A tryptophan on one of the target's helices lies at the center of this site, where side chains from two helices of the starting minibinder meet it. The target is a bacterial VapC family toxin from a type II toxin-antitoxin system.

Target sequence: MCEAKAQLSALIELLLWWLDDNPALSRAARELIAQPENTIFVSAATMWEIWLKASLGKLRLPAGFEPQLAAAGFESLPVSAAHARHIERLPWLHRDPFDRMLIAQAAVSGLTLLSANSALGAYGRMVHAV

Starting binder, 83 residues: QMRIRSRKDLARILRNTFNIFLGEPLGISADDIVVIDDDTDDTLDDVARKLRDALPEEYREEFSAWYRVFLLVLDYYGLDFGR

The two are predicted to dock like this:
Amino acid sequence: MCEAKAQLSALIELLLWWLDDNPALSRAARELIAQPENTIFVSAATMWEIWLKASLGKLRLPAGFEPQLAAAGFESLPVSAAHARHIERLPWLHRDPFDRMLIAQAAVSGLTLLSANSALGAYGRMVHAV
Amino acid sequence: QMRIRSRKDLARILRNTFNIFLGEPLGISADDIVVIDDDTDDTLDDVARKLRDALPEEYREEFSAWYRVFLLVLDYYGLDFGR
């Protein structure tokens, strides 16, 4: 069977762990991100989360983060009006607005959201706990 | 290092968010649209309206959707400062 191209988006922790070669990133997640047939999307919402948390002092980015991210071969994923409107349809199982944005994008765009937070699996098959 | 202590700081964050998501791809700088200084008394809604009006019409719905999400983020982090 010819395997289908998986279109995956990743939460901020997985992205940072990948770029830092951090052992906290599970082997399963690392293999999915490393698979050349998979397209890894980085949402504009994730980039906004990074910037906001850094501005609040809640996230310290490693030196060289931006050029490393640019060199990683990830695709950009803008947030459309349809994505933003879908947030209102999500049940309140989780309150983090960035997570809710990523879940909404996955649902509307047919993407799979990779998450280290298994609680997000309650939203459905668009979330893959790793 | 920026610290968020006032409505003006929230307005600067909104301006920066605009630049990242819409301004840079469109070649539009929010710094030229919204000036935030000691005399500025704009609410966040006033700032958002100025930014929205500076966009080509086809991007205005997208900005409005982003602004609603921006407000959800502020609520989640308790960054209200009386609007």

That tryptophan is the target's Trp48. Binder helix 1 also rests against the target's Trp51, while helix 3 reaches its Ile87, Pro97, Phe98 and Met101. All structures here are predicted, and every effect on binding is computed from them rather than measured.

## Trial 1: Position 69

The first substitution is valine 69 to tryptophan, in helix 3, where the valine touches the target's Ile87 and Met101. Binding is expected to increase over the start, and this variant becomes the running best.

Trp69 keeps those partners, adds the target's Ala45, Trp48 and Phe98, and hydrogen-bonds to its Pro97 backbone. The indole probably fills a hydrophobic hollow that valine leaves partly empty.

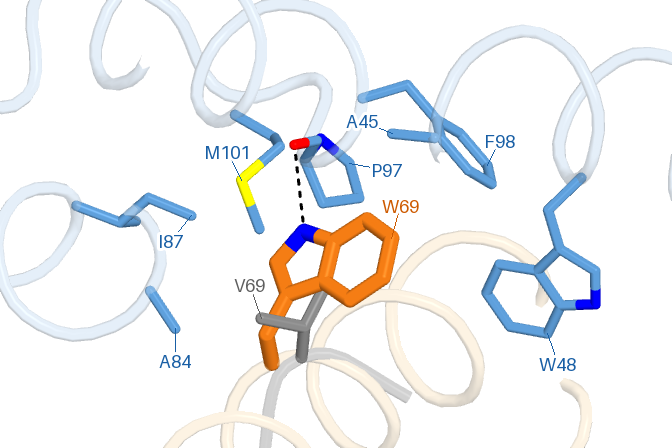
Valine 69 (gray) to tryptophan (orange), with target residues including Trp48, Pro97 and Phe98 in blue. Dashes in these pictures mark polar contacts in a single prediction; a bond that most other predictions lack is treated as absent in the text.

## Trial 2: Positions 2, 17 and 69

This trial combines methionine 2 to phenylalanine, threonine 17 to alanine and tryptophan 69 to glutamate. Met2 grazes the target's Ser55, Thr17 grazes its Trp48, and Trp69 occupies the hollow. Predicted affinity stands far below that of the running best.

No reliable binding arrangement emerges. Burying a charge at position 69 is a plausible cause, though it is not tested alone.

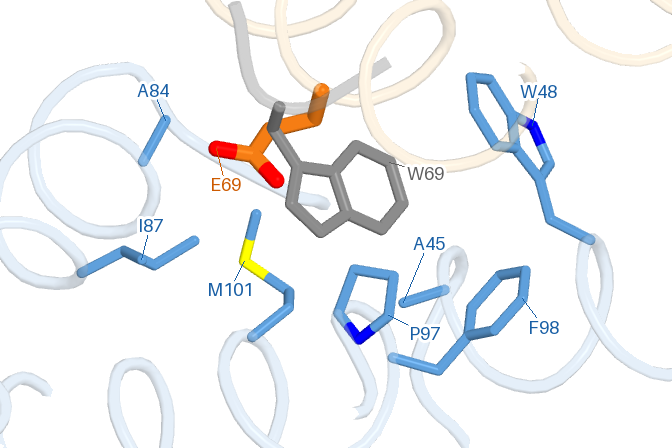
Tryptophan 69 to glutamate, with the target's Trp48, Ile87 and Phe98.

## Trial 3: Positions 2, 5 and 17

Next come methionine 2 to proline and arginine 5 to glutamate in the opening loop, with threonine 17 to phenylalanine in helix 1. Met2 and Thr17 only brush the target, and Arg5 has no lasting partner there. These substitutions boost predicted binding, and all are carried forward.

Phe17 lies against the target's Trp48, and binder Trp66 now meets its Ser80. The loop positions gain nothing, so aromatic packing is the likeliest explanation, although credit cannot be separated.

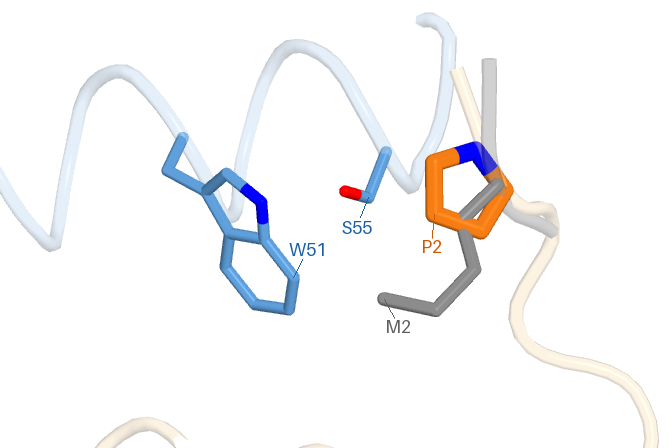
Methionine 2 to proline, with the target's Trp51 and Ser55.

## Trial 4: Position 13

Helix 1 is modified through isoleucine 13 to tyrosine, replacing a side chain that rests on the target's Trp51. Modelled affinity falls.

Tyr13 trades that packing for a hydrogen bond to the target's Ser55. Its ring may be too large for the original space.

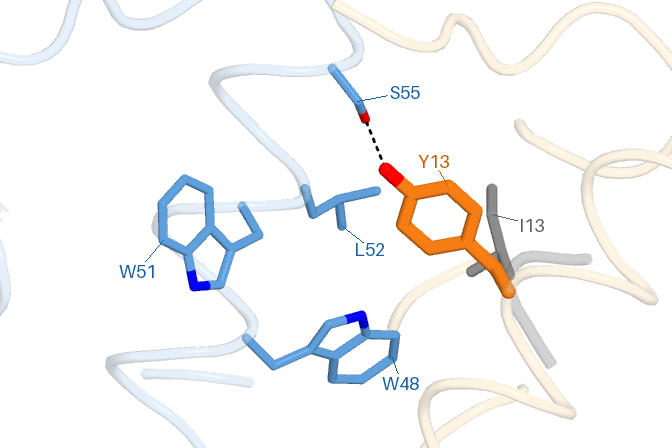
Isoleucine 13 to tyrosine, with the target's Trp51 and Ser55.

## Trial 5: Positions 1, 13 and 17

The substitutions are glutamine 1 to tyrosine, isoleucine 13 to threonine and phenylalanine 17 to tyrosine. Gln1 skims the target's Trp51, Ala54 and Ser55, while Ile13 and Phe17 cover its Trp51 and Trp48. The predicted verdict is a greatly impaired binder.

Tyr1 makes a backbone hydrogen bond to the target's Ser55 and Tyr17 stays on its Trp48, but Thr13 disengages. Binder Ile4, Phe21 and Trp66 also lose contacts, suggesting a wider shift.

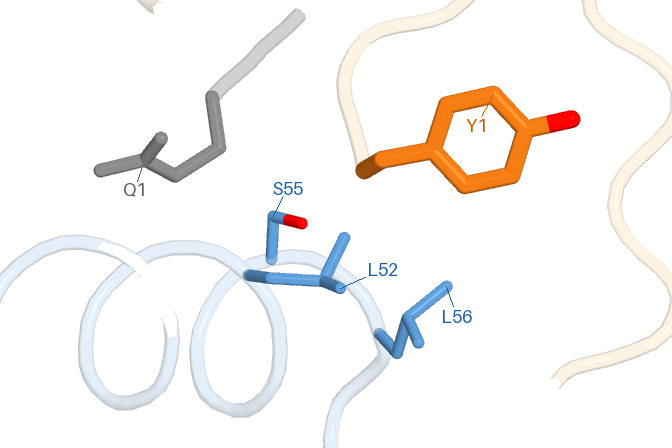
Glutamine 1 to tyrosine, with the old binder laid onto the new pose beside the target's Leu52, Ser55 and Leu56.

## Trial 6: Position 16

Asparagine 16 to tryptophan replaces a helix 1 residue that hydrogen-bonds to the target's Trp48 and leans on its Trp51. Binding is expected to decrease relative to the running best.

Trp16 finds no stable partner, and binder Ile4 and Phe21 lose packing. The small amide seems to fit where an indole cannot.

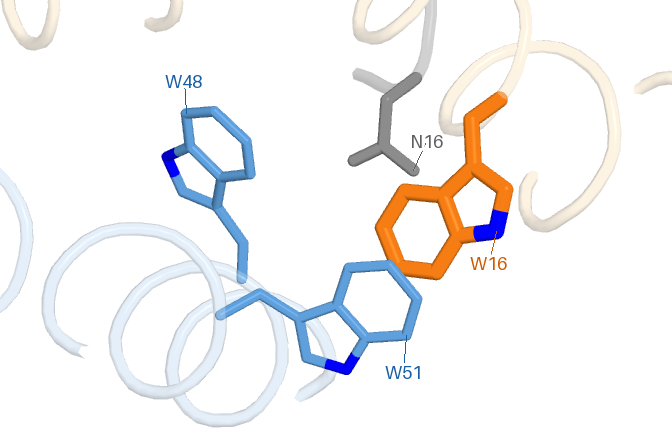
Asparagine 16 to tryptophan, with the target's Trp48 and Trp51.

## Trial 7: Positions 21, 62 and 76

Phenylalanine 21 to tyrosine in helix 1 accompanies glutamate 62 to tryptophan and tyrosine 76 to tryptophan in helix 3. Phe21 touches the target's Ala44, Ala45, Trp48 and Val79, Glu62 its Ala81, and Tyr76 its Arg95, Asp96 and Pro97. Computed affinity ends up far below that of the running best.

Trp76 keeps the same partners and Trp62 gains some, but Tyr21 retains only the target's Ala44. A hydroxyl may suit that nonpolar patch poorly, though any of the substitutions could contribute.

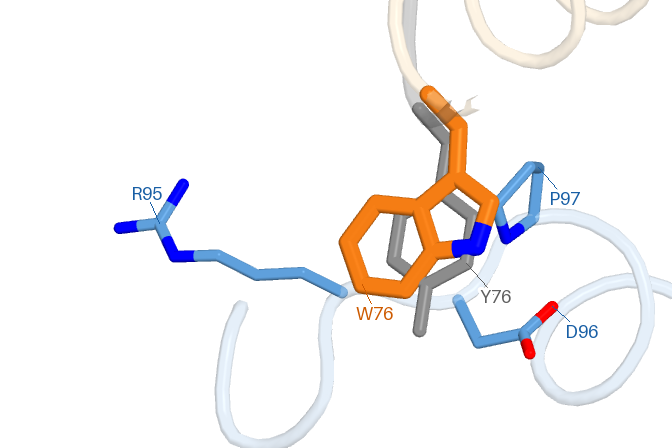
Tyrosine 76 to tryptophan, with the target's Arg95, Asp96 and Pro97.

## Trial 8: Position 16

Asparagine 16 to valine changes the side chain beside the target's Trp48 and Trp51. In this binder, it reduces predicted binding.

Val16 engages neither ring consistently. Since small and large replacements both fall short, the lost hydrogen bond probably matters more than size.

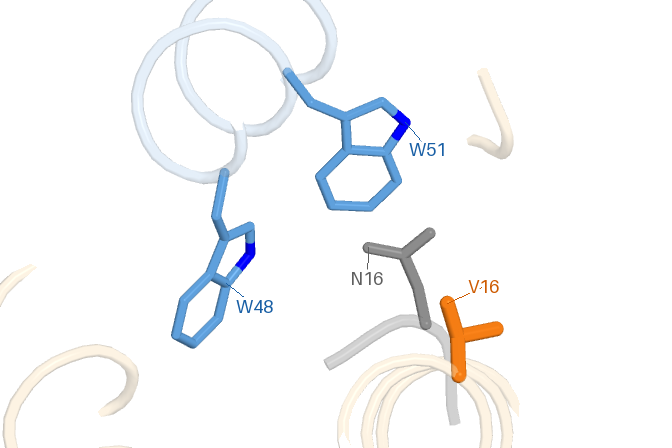
Asparagine 16 to valine, with the target's Trp48 and Trp51.

## Trial 9: Positions 1, 76 and 79

The binder is modified through glutamine 1 to methionine, tyrosine 76 to glutamine and leucine 79 to methionine. Gln1 brushes the target near Ser55, Tyr76 spans its Arg95 to Pro97, and Leu79, in the closing loop, touches its Leu56. Predicted affinity falls sharply.

Both methionines add packing, and Gln76 hydrogen-bonds to the target's Asp96 but leaves its Arg95. Binder Phe17 and Phe21 come away from the target's Trp48, which may outweigh the gains.

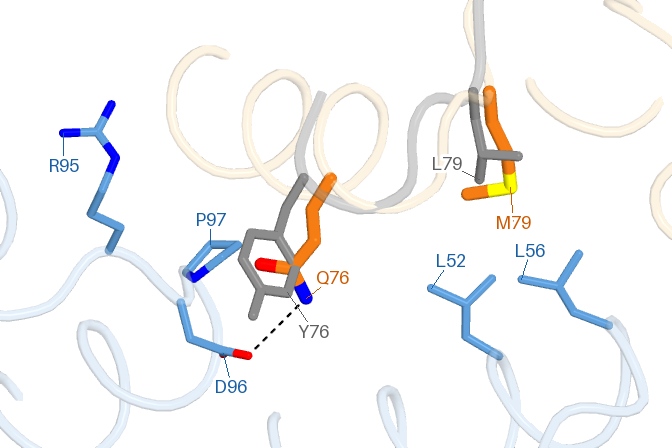
Tyrosine 76 to glutamine and leucine 79 to methionine, with the target's Leu56, Asp96 and Pro97.

## Trial 10: Positions 3, 16 and 76

Here arginine 3 to histidine joins asparagine 16 to leucine and tyrosine 76 to phenylalanine. Arg3 grazes the target's Ser55, Asn16 bonds to its Trp48, and Tyr76 covers its Arg95 to Pro97. The computed verdict is an impaired binder.

Phe76 preserves the packing, whereas His3 and Leu16 make no lasting contact. Losing Asn16 is the likely cost, given its earlier single substitutions.

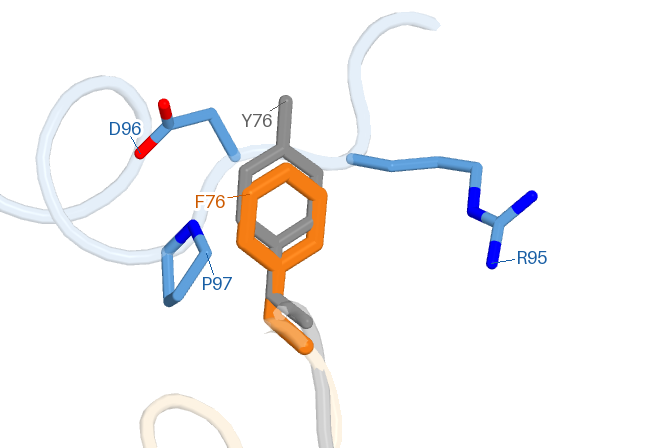
Tyrosine 76 to phenylalanine, with the target's Arg95, Asp96 and Pro97.

## Trial 11: Position 13

Isoleucine 13 to alanine shortens the side chain facing the target's Trp51. Binding is expected to increase, and Ala13 joins the running best.

Alanine still touches that ring, and binder Ile20 now reaches the target's Ala44 and Met47, although binder Phe21 and Tyr77 shed some contacts. A small nonpolar residue may let helix 1 settle while keeping the packing that tyrosine and threonine lose.

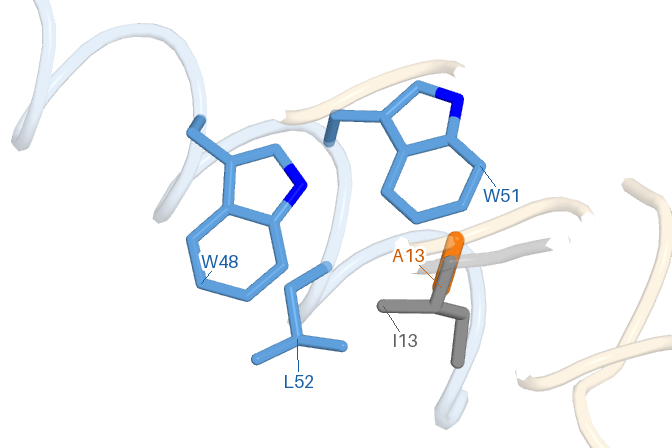
Isoleucine 13 to alanine, with the target's Trp48, Trp51 and Leu52.

## Trial 12: Position 73

Valine 73 to phenylalanine enlarges a helix 3 residue seated among the target's Trp48, Pro97 and Phe98. Modelled affinity stands far below that of the running best.

Phe73 adds the target's Leu52, but binder Asn16 loses its hydrogen bond and Ile20 its new contacts. The ring probably wedges helix 1 out of place.

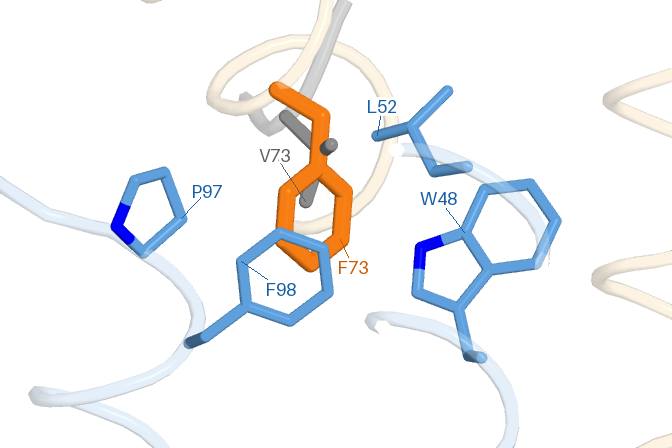
Valine 73 to phenylalanine, with the target's Trp48, Leu52, Pro97 and Phe98.

## Trial 13: Position 77

Tyrosine 77 to leucine alters a helix 3 residue lying across the target's Leu52, Leu56 and Lys58. The substitution reduces computed binding.

Leu77 reaches only the first of these, and binder Ile20 leaves the target's Met47. Leucine appears too short to span this surface.

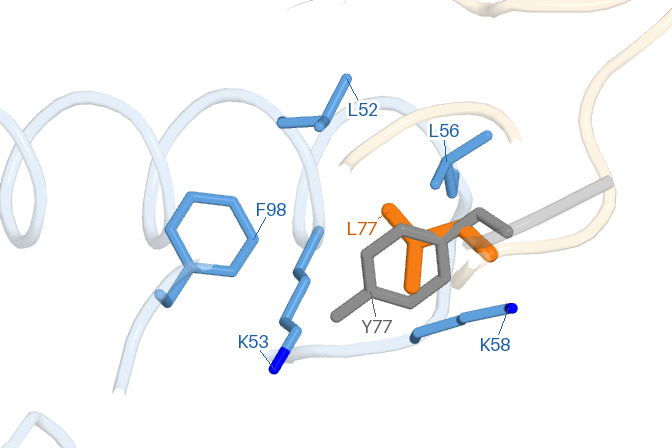
Tyrosine 77 to leucine, with the target's Leu52, Leu56 and Lys58.

## Trial 14: Position 76

Through tyrosine 76 to asparagine, the binder changes where it meets the target's Arg95, Asp96 and Pro97. Its predicted affinity falls steeply.

Asn76 holds only the proline, and binder Ile20 loses packing too. Despite its charges, this stretch seems to prefer a broad ring to a short polar group.

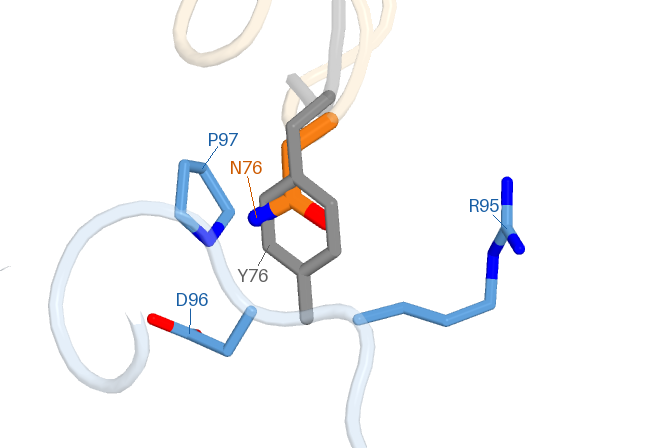
Tyrosine 76 to asparagine, with the target's Arg95, Asp96 and Pro97.

## Trial 15: Position 62

Glutamate 62 to valine removes a charge beside the target's Ala81. The predicted verdict is a roughly equivalent binder, so the running best keeps glutamate.

Val62 makes the same contact, suggesting that the charge contributes little.

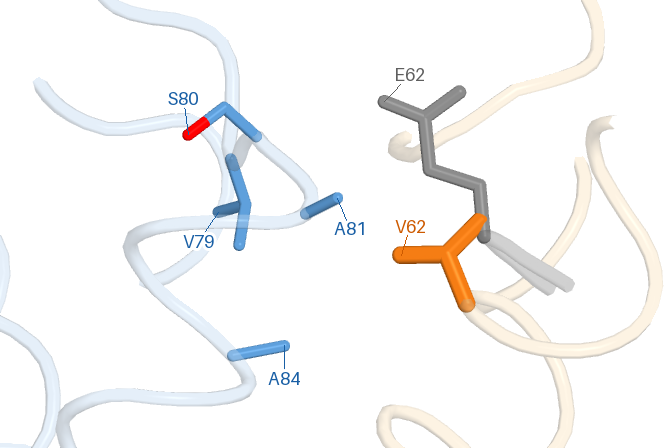
Glutamate 62 to valine, with the target's Ser80 and Ala81.

## Trial 16: Positions 1, 62 and 76

This trial combines glutamine 1 to valine, glutamate 62 to methionine and tyrosine 76 to serine. The old residues touch the target's Ala54, Ala81 and Arg95 to Pro97, respectively. Binding is expected to decrease relative to the running best.

Val1 adds the target's Trp51 and Ser55, and Met62 its Ser80, but Ser76 keeps only its Pro97. Gains at the edges probably cannot repay the missing ring.

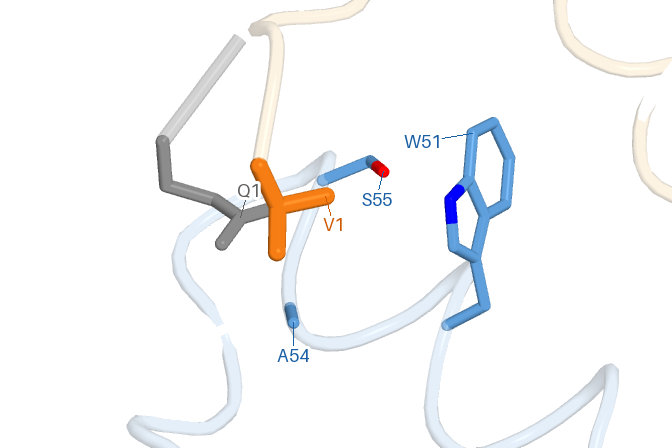
Glutamine 1 to valine, with the target's Trp51, Ala54 and Ser55.

## What the target wants

The overall best is the trial 11 design, which carries Pro2, Glu5, Ala13, Phe17 and Trp69. It is predicted to bind far better than the start, with a confidently modelled interface.

Final binder: QPRIESRKDLARALRNFFNIFLGEPLGISADDIVVIDDDTDDTLDDVARKLRDALPEEYREEFSAWYRWFLLVLDYYGLDFGR

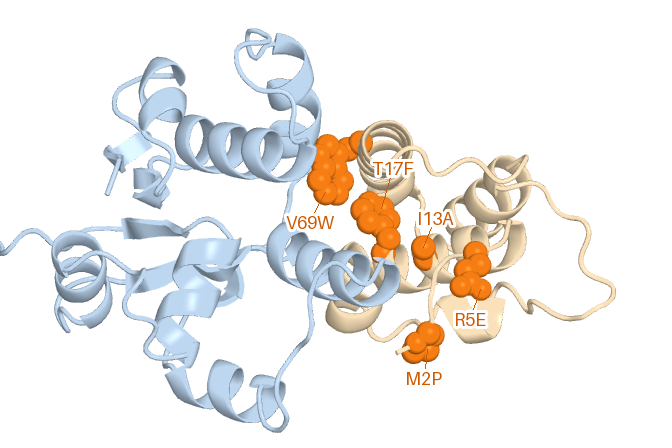
The final complex, with the target pale blue, the binder pale orange and side chains that differ from the start as orange spheres.

The predictions favor a binder that surrounds the target's Trp48. On helix 3, that means tryptophan at 69 for packing and a hydrogen bond to the target backbone, compact valine at 73, and tyrosines at 76 and 77 to cover the flanking surfaces. On helix 1, they favor alanine at 13 and the hydrogen-bonding asparagine at 16. Phenylalanines at 17 and 21 also appear suitable, though neither position is varied alone. Binder Ile20, Trp66 and Phe70 add packing, and Arg68 forms a salt bridge with the target's Glu88, all untested by substitution.

The predictions disfavor bulky rings at binder positions 13 and 73, hydrophobic replacements at 16, shorter nonaromatic residues at 76 and 77, and probably a charge at 69. Extra contacts at positions 1 and 62 do not appear to compensate for disturbing this core.